Biochemist: The surface to cover is a largely greasy, helical patch on the STAS/SEC14 domain-containing protein from Bacteroidota, with a few charged residues at its edge. The binder is a nanobody, and both chains are numbered sequentially.
Target sequence: MKNNLLYKIKKDSKGDYLYIKSDDIITLESKINLLESFKNNKALPRNLRIFDSAGSSKLSFTLSGVRELMKKATEVTEEFDSIKYAIILNTALYVAYVIFAETITANSKFSIKVFSTLKAAKIWLEK
Starting nanobody: QVQLQESGGGLVQPGGSLRLSCAASGTTFSILAQGWYRQAPGKERELVASIILGDLTDYAESVEGRFTISRDNVKNTLYLQMNSLKPEDTAMYYCRDMVTKSWGQGTQVTVSS

Computed backbone of the complex, before any changes:
Amino acid sequence: MKNNLLYKIKKDSKGDYLYIKSDDIITLESKINLLESFKNNKALPRNLRIFDSAGSSKLSFTLSGVRELMKKATEVTEEFDSIKYAIILNTALYVAYVIFAETITANSKFSIKVFSTLKAAKIWLEK
Amino acid sequence: QVQLQESGGGLVQPGGSLRLSCAASGTTFSILAQGWYRQAPGKERELVASIILGDLTDYAESVEGRFTISRDNVKNTLYLQMNSLKPEDTAMYYCRDMVTKSWGQGTQVTVSS
């Protein structure tokens, strides 16, 4: 359990955002734990911005796991005005997983997008 | 710009089967992700089946075990095999490329005795 290493708080011109340093293998449990850490956390901005640098990390769960994770994400996001989650991934399979996630959350306050570069992700987060 | 055309809908009795097709033209389907949605009267469009990289599949709980999505890259066609159809499956069915966000015009499926 790595509760103390879930994220770092960083700043840019728009205020605080969360930086996540992903492990080589990303588990469903690790992402559920991250989302649980947002509940009842009044220190976080109500327009939460998250940058997840996963790169070539593997996702150790299925599309069914992605659906479960997105259900949790939308539930947690009810406490917020919005959550924007930018993830850097370069493996075609996992890029496709994030596109699926984006599709099933399209009408919610939780937004997720995949990027290949830091610059593109940061631009999206600052919108 | 990909253009999508669904076909294969119709009237069928409960317990019956239908196979929907979605032909893509203009360009091919993206390599990453496609899906089938349905919309019953007065309801929002819902995703019922997804296919990732032409291989990995996901289904809504209401259709799991009864519907099968597949993609034929040679024919540039997406399929939905629907078995053990129920009246609740009555809807307009649409295919979609999740990358280009293109929609087809839809094909009606009606399940009634």
């Amino acid at each position: 359990m790595k509760n103390n290493l879930l994220y770092k708080i960083k700043k840019d011109s728009k205020g605080d955002y969360l930086y996540i340093k992903s492990d080589d293998i990303i588990t469903l449990e690790s992402k559920i734990n991250l989302l649980e850490s947002f509940k009842n956390n009044k220190a976080l901005p109500r327009n939460l911005r998250i940058f997840d640098s996963a790169g070539s990390s593997k996702l150790s769960f299925t599309l069914s796991g992605v659906r479960e994770l997105m259900k949790k994400a939308t539930e947690v996001t009810e406490e917020f005005d919005s959550i924007k989650y930018a993830i850097i991934l370069n493996t075609a399979l996992y890029v496709a997983y994030v596109i699926f996630a984006e599709t099933i959350t399209a009408n919610s306050k939780f937004s997720i997008k995949v990027f290949s570069t830091l610059k593109a992700a940061k631009i999206w987060l600052e919108k | 710009q990909v253009q999508l055309q669904e076909s294969g809908g119709g009237l069928v009795q409960p317990g019956g089967s239908l196979r929907l097709s979605c032909a893509a033209s203009g360009t091919t389907f993206s390599i990453l992700a496609q899906g089938w949605y349905r919309q019953a009267p007065g309801k929002e469009r819902e995703l019922v089946a997804s296919i990732i990289l032409g291989d990995l599949t996901d289904y809504a709980e209401s259709v799991e075990g009864r519907f099968t999505i597949s993609r034929d890259n040679v024919k540039n066609t997406l399929y939905l095999q629907m078995n053990s159809l129920k009246p609740e499956d009555t809807a307009m069915y649409y295919c979609r490329d999740m990358v280009t966000k293109s929609w087809g015009q839809g094909t009606q499926v009606t399940v009634s005795s």
How does the starting design sit on that patch?

Structural biologist: In the model, three nanobody loops share the work. From CDR1, Leu32 packs against the target's Ala96. From CDR2, Ser50 meets Phe100, Ile52 meets Leu63 and Ala96, and Leu53 meets Leu93, while Asp58 touches Leu63 and Phe100 and forms a salt bridge with Arg67. From CDR3, Met98 lies on Thr103 and Lys101 pairs with Glu102. Every structure and every binding outcome we discuss is a computer prediction; nothing was measured at the bench.

Biochemist: The starting design is the current lead, then. Trial 1 combines A33F in CDR1 with D58L in CDR2. What happens?

Structural biologist: The double mutant is inferior by the score, so the lead stays. Ala33 makes only slight contact with the target's Ile99, whereas Asp58 holds the Arg67 salt bridge. Leucine has no charge to offer Arg67, which may be part of the cost. The variant's placement is too uncertain to read new contacts, and the two mutations can't be separated.

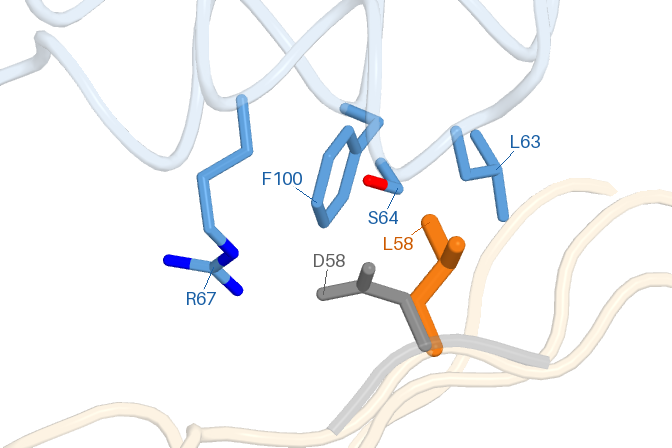
Close-up of D58L, with the old side chain gray, the new one orange, and the target's Leu63, Ser64, Arg67 and Phe100 blue. These views use one predicted model apiece and draw its polar contacts as dashes; the text counts only contacts that most of the models share.

Biochemist: Trial 2 is a single CDR2 mutation, L56G. How does it fare?

Structural biologist: It scores below the current lead, which is kept. Leu56 lightly brushes the target's Leu63, Leu93 and Tyr97. Glycine has no side chain to put there, so a plausible reason is the loss of that greasy cover. The model of the variant isn't reliable enough to show what replaces it.

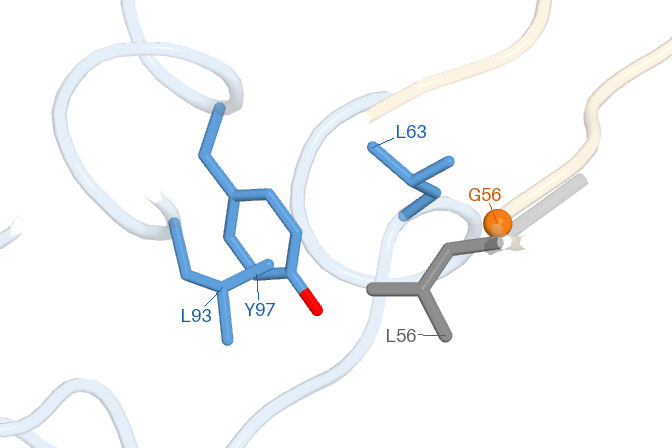
Close-up of L56G, with the target's Leu63, Leu93 and Tyr97.

Biochemist: Trial 3 pairs Q34L in CDR1 with L56I in CDR2. Does that change the ranking?

Structural biologist: No, this pair is predicted to bind more weakly than the lead, which stands. Gln34 has no lasting contact with the target, and Leu56 has only its light touches on Leu63, Leu93 and Tyr97. Isoleucine is as greasy as leucine, so the contacts don't explain the drop. Nor can we say which mutation causes it, as the variant's pose is unclear.

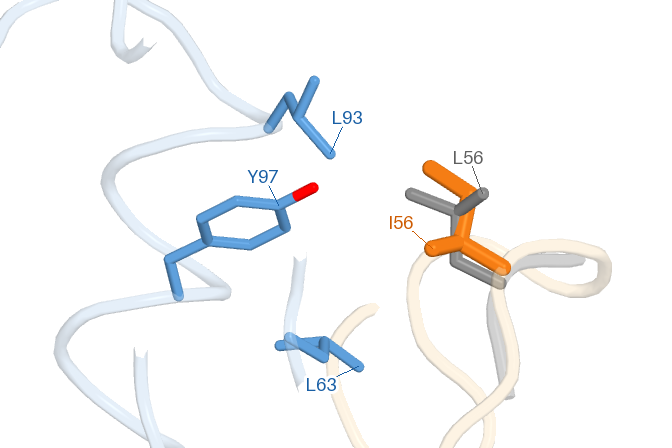
Close-up of L56I, with the target's Leu63, Leu93 and Tyr97.

Biochemist: Trial 4 changes two CDR2 positions, L53Y and D55G. What is the verdict?

Structural biologist: It is superior by the score, and by a large margin, so it becomes the current lead. Leu53 met only the target's Leu93; Tyr53 packs against both Ala92 and Leu93. Nearby, the unchanged Ile52 now reaches Tyr97 too. The larger aromatic ring may simply cover more of the greasy surface. Residue 55 has no steady contact before or after, and its share of the gain remains unknown.

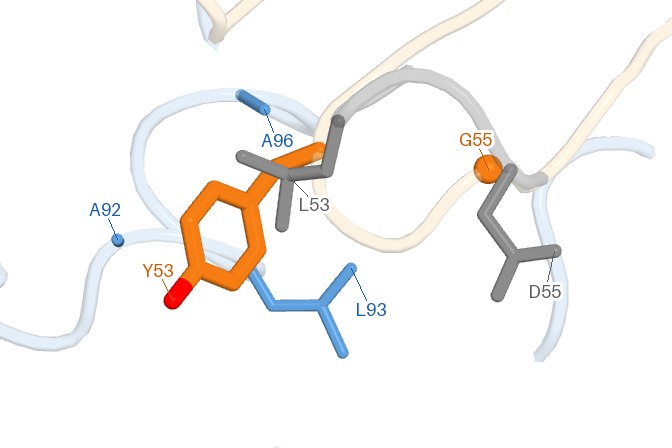
Close-up of L53Y and D55G, with the target's Ala92, Leu93 and Ala96.

Biochemist: Trial 5, built on that new lead, returns to position 56 with L56T. What now?

Structural biologist: It is predicted to diminish binding strongly, and the lead is unchanged. Leu56 still makes light contact with the target's Leu63, Leu93 and Tyr97. Threonine is smaller and carries a polar hydroxyl, probably a poorer match for such greasy neighbors. No trustworthy pose emerges for the variant, so its own contacts stay unknown.

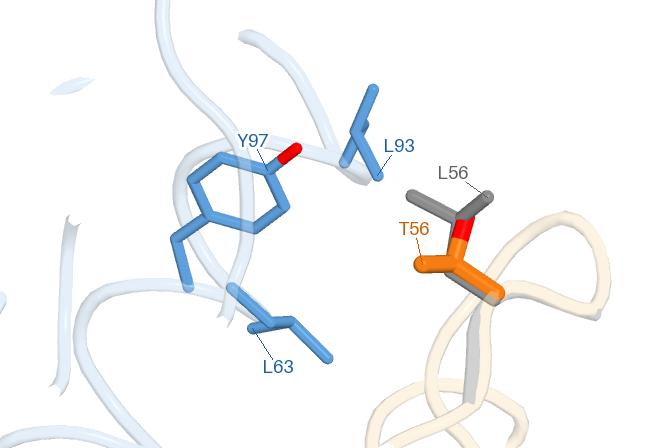
Close-up of L56T, with the target's Leu63, Leu93 and Tyr97.

Biochemist: Trial 6 joins L32V in CDR1 to Y53L in CDR2. How does the pair compare?

Structural biologist: It scores below the current lead and is dropped. In the lead, Leu32 covers the target's Ala92, Ala96 and Ile99; Val32 keeps only Ala96. Tyr53 touches Ala92 and Leu93, but Leu53 keeps only Ala92. Leu56 does settle more firmly on Tyr97, without rescuing the score. Two smaller side chains covering less surface would fit the result, though the blame can't be divided.

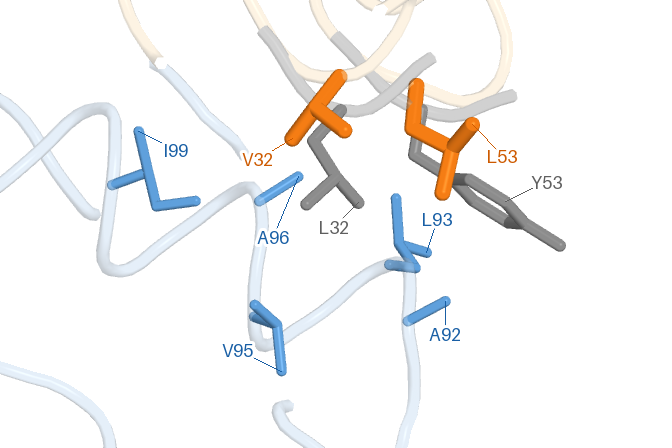
Close-up of L32V and Y53L, with the target's Ala92, Leu93, Val95, Ala96 and Ile99.

Biochemist: Trial 7 puts I52M and L56V together, both in CDR2. Where does that land?

Structural biologist: Far below the current lead, by the score, so nothing carries forward. Ile52 packs against the target's Leu63, Ala96 and Tyr97, with Leu56 lightly touching Leu63, Leu93 and Tyr97. Both replacements are still greasy, so polarity isn't the answer. The contacts leave the size of the loss unexplained, and the variant's pose is too doubtful to help.

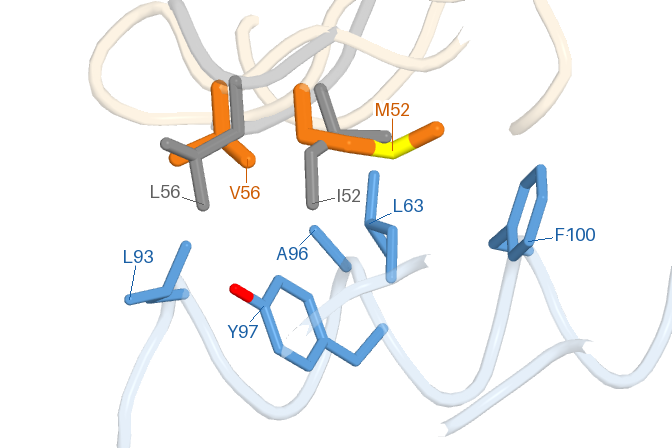
Close-up of I52M and L56V, with the target's Leu63, Leu93, Ala96, Tyr97 and Phe100.

Biochemist: Trial 8 moves to CDR3 with K101D. What does that do?

Structural biologist: It is predicted to bind much more weakly, leaving the lead in place. Lys101 forms a salt bridge with the target's Glu102. Aspartate reverses the charge, so attraction would likely turn into repulsion. The model gives no dependable view of where Asp101 goes.

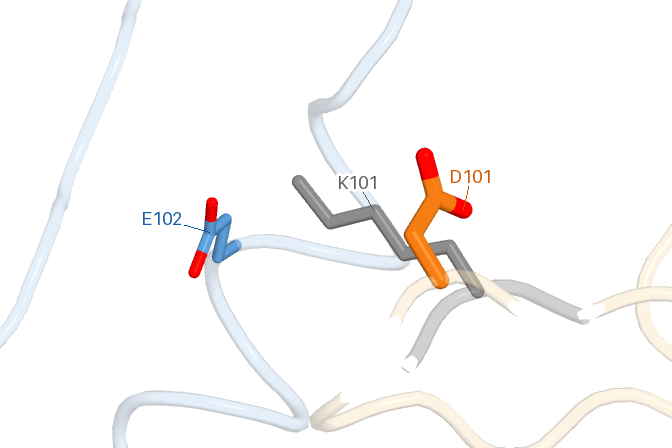
Close-up of K101D, with the target's Glu102.

Biochemist: Trial 9 stays in CDR3 and tests M98F. Is the lead still safe?

Structural biologist: It is replaced: M98F scores above it and becomes the new current lead. Met98 packs on the target's Thr103, and so does Phe98. The other listed change is that Leu56 now packs properly on Tyr97. A bulky aromatic ring may suit this spot better, but with so little change in contacts that is a tentative reading.

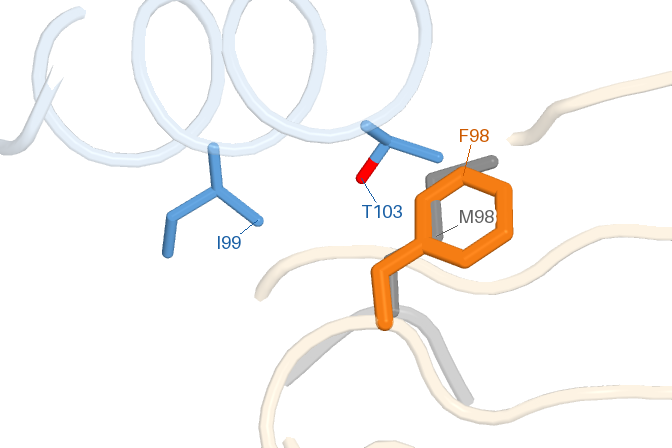
Close-up of M98F, with the target's Ile99 and Thr103.

Biochemist: Trial 10 takes that lead and adds L32Y in CDR1. What is the outcome?

Structural biologist: It is predicted to boost binding, so the mutation is kept and the lead moves on again. Leu32 was packing against the target's Ala96 and Ile99. Tyr32 holds both and adds Ala92 and Val95. The broader aromatic side chain probably gains by covering more of this greasy helical surface.

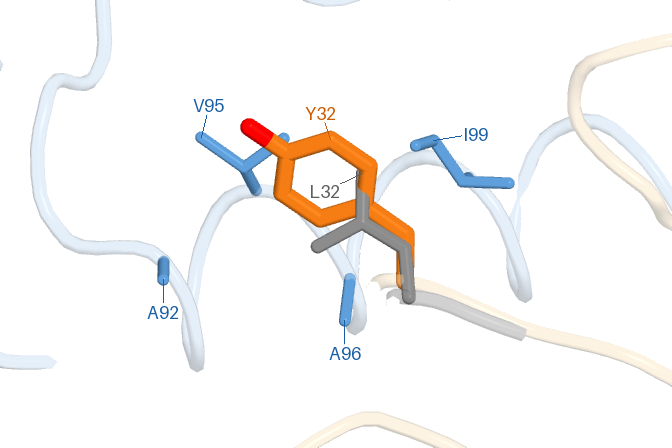
Close-up of L32Y, with the target's Ala92, Val95, Ala96 and Ile99.

Biochemist: Trial 11 changes CDR2 again, with Y53E. Does it hold up?

Structural biologist: It is inferior by the score, and Tyr53 stays. Curiously, Glu53 touches the same two target residues, Ala92 and Leu93. The contact list alone therefore misses the difference. A likely reason is that a negative charge gains little beside alanine and leucine, where an aromatic ring is more at home.

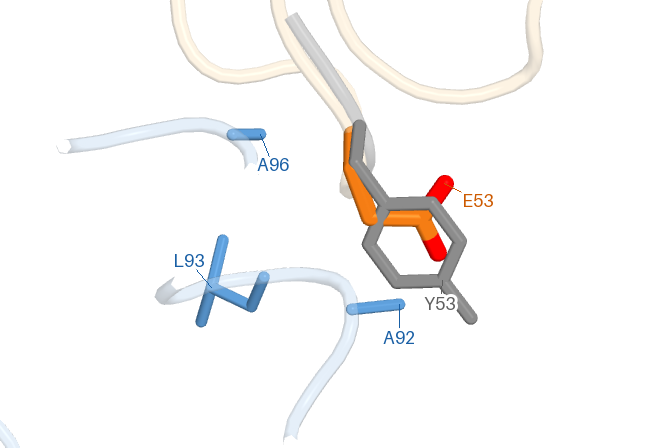
Close-up of Y53E, with the target's Ala92, Leu93 and Ala96.

Biochemist: Trial 12 combines S50G and I52F, both in CDR2. What do the predictions say?

Structural biologist: Binding is predicted to be far weaker, so the lead is retained. Ser50 had packed on the target's Phe100, but Gly50 has no steady contact. Ile52 had Leu63, Ala96 and Tyr97; Phe52 has Leu63 and Phe100 instead. Asp58 also loses its packing on Leu63. The larger ring may disturb its surroundings, but this pair can't show which mutation matters more.

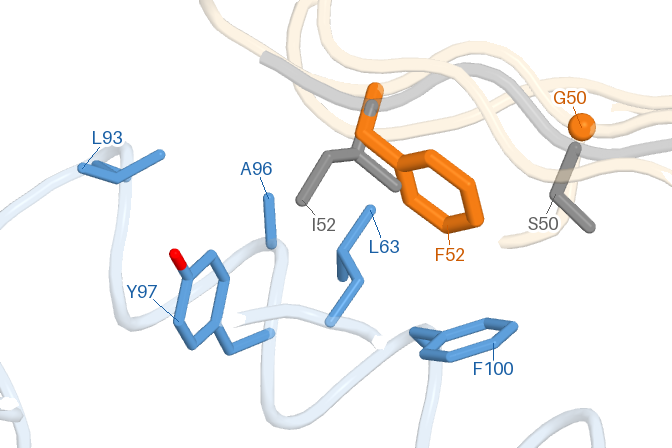
Close-up of I52F and S50G, with the target's Leu63, Leu93, Ala96, Tyr97 and Phe100.

Biochemist: Trial 13 tests I52F alone, on the same lead. Does that settle it?

Structural biologist: In part. Alone, it still scores far below the lead, so I52F is enough for a large predicted loss; what S50G adds stays open. Phe52 keeps the target's Leu63 and Ala96 and gains Phe100, but gives up Tyr97. Meanwhile Ser50 loses Phe100, and Asp58 loses its packing on Leu63 and Phe100. The bulkier ring seems to take space at its neighbors' expense.

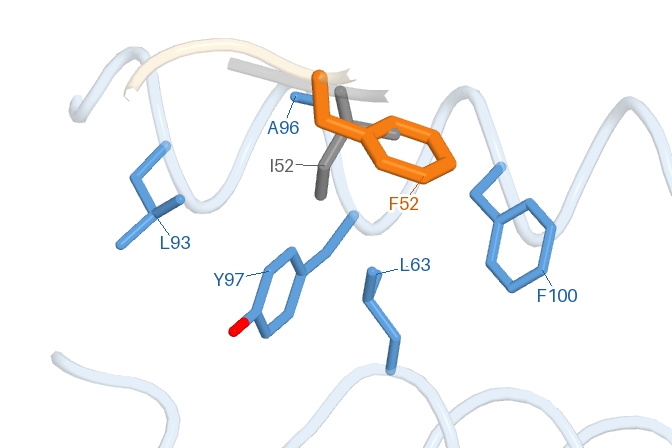
Close-up of I52F, with the target's Leu63, Leu93, Ala96, Tyr97 and Phe100.

Biochemist: Trial 14 pairs Y32H in CDR1 with S50T in CDR2. How does it rank?

Structural biologist: Far below the current lead, which remains. Tyr32 had covered the target's Ala92, Val95, Ala96 and Ile99; His32 has no stable contact. Thr50 packs on Ile25 rather than Phe100, which suggests the binder has shifted. Histidine is more polar than tyrosine and may suit the greasy patch less, but the pair hides each mutation's share.

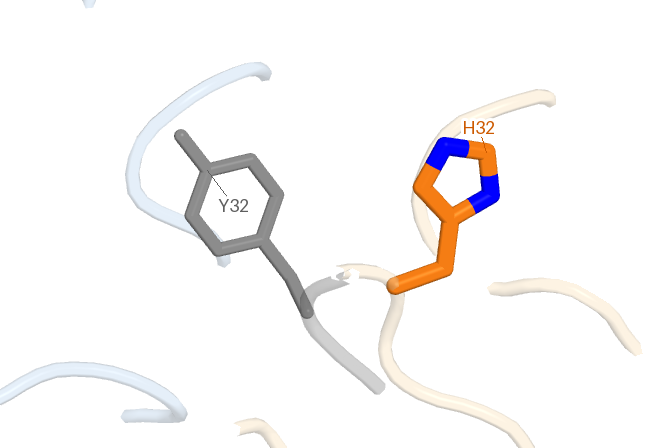
Close-up of Y32H, with the old binder laid onto the new pose and no target residue close enough to be drawn.

Biochemist: Trial 15 is D58W in CDR2. Which way does it go?

Structural biologist: It is predicted to bind more weakly, so Asp58 stays. Trp58 packs on the target's Leu63, Ser64, Arg67 and Phe100, and Phe98 reaches Phe100 as well. That is more packing than before, yet the salt bridge between Asp58 and Arg67 is gone. The extra surface apparently doesn't repay the lost charge pairing.

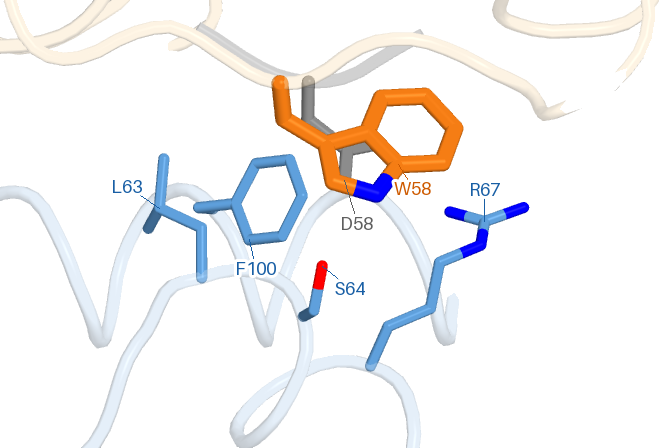
Close-up of D58W, with the target's Leu63, Ser64, Arg67 and Phe100.

Biochemist: Trial 16 tries Y32N in CDR1, by itself. What changes?

Structural biologist: The score falls far below the lead's, and Tyr32 is kept. Of tyrosine's four target partners, Ala92, Val95, Ala96 and Ile99, Asn32 retains only Ile99. Asparagine is small and polar, so it probably covers this greasy surface poorly.

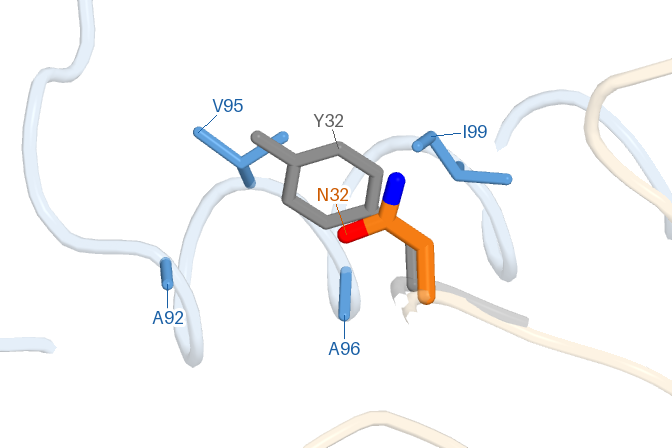
Close-up of Y32N, with the target's Ala92, Val95, Ala96 and Ile99.

Biochemist: Trial 17 places two tryptophans side by side in CDR2, I52W and Y53W. And the result?

Structural biologist: This one is much inferior by the score, and the lead is unchanged. Ile52 packs on the target's Leu63, Ala96 and Tyr97, and Tyr53 on Ala92 and Leu93. Two larger rings may be too bulky to fit together there. With no reliable pose, that is only a guess, and neither mutation can be singled out.

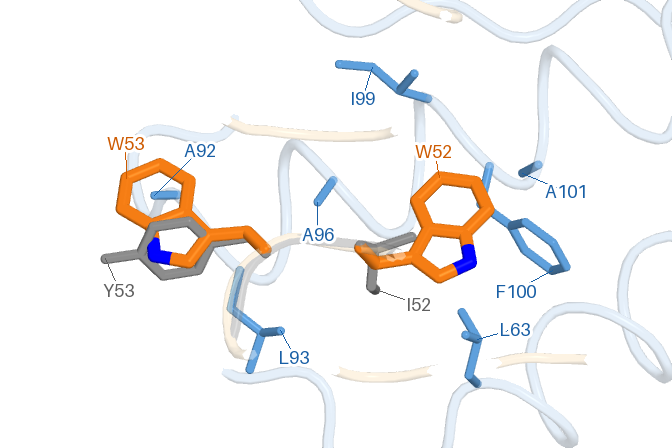
Close-up of I52W and Y53W, laid onto the earlier design's pose, with the target's Leu63, Ala92, Leu93, Ala96, Ile99, Phe100 and Ala101.

Biochemist: So which design is the overall best?

Structural biologist: The lead from trial 10, carrying L32Y, L53Y, D55G and M98F. It is predicted to bind far more tightly than the starting design, with a confidently modelled interface, though whether it really binds is unknown.
Final nanobody: QVQLQESGGGLVQPGGSLRLSCAASGTTFSIYAQGWYRQAPGKERELVASIIYGGLTDYAESVEGRFTISRDNVKNTLYLQMNSLKPEDTAMYYCRDFVTKSWGQGTQVTVSS

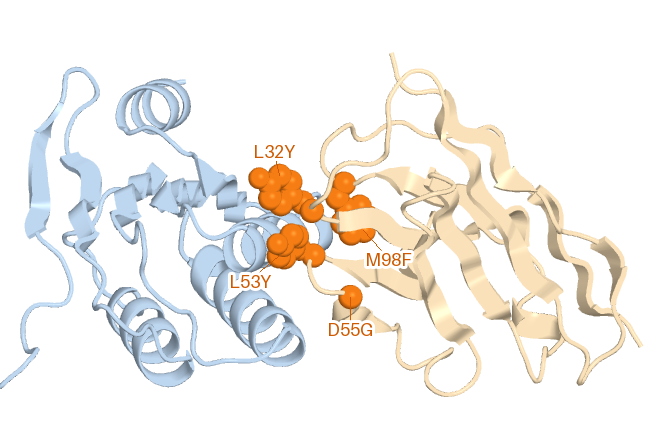
The whole final complex, with the target pale blue, the binder pale orange, and the side chains that differ from the start as orange spheres.

Biochemist: What, then, does this target want from a binder?

Structural biologist: The predictions favor broad aromatic cover at the edges of the greasy patch. At position 32, tyrosine beats leucine and asparagine in single swaps, touching Ala92, Val95, Ala96 and Ile99. At 53, tyrosine beats glutamate outright; its advantage over leucine is likely but was only seen alongside other mutations. At 98, phenylalanine is preferred to methionine.

Biochemist: Does bigger always win?

Structural biologist: No. Position 52 favors isoleucine, since phenylalanine alone costs a lot; methionine and tryptophan also lose, but only in pairs. Position 56 favors leucine: glycine and threonine each fail alone, while isoleucine and valine were tested only in company.

Biochemist: And the charges?

Structural biologist: Keep both salt bridges: Asp58 with the target's Arg67, and Lys101 with its Glu102. Tryptophan at 58 loses despite extra packing, and reversing the charge at 101 is heavily penalized. Ser50 is worth keeping for its contact with Phe100, though its replacements were never tried alone. The separate effects of A33F, Q34L and D55G remain open. In short, the predictions advise against polar or charged groups facing the greasy helices, oversized rings at 52, and any swap that breaks a charge pair.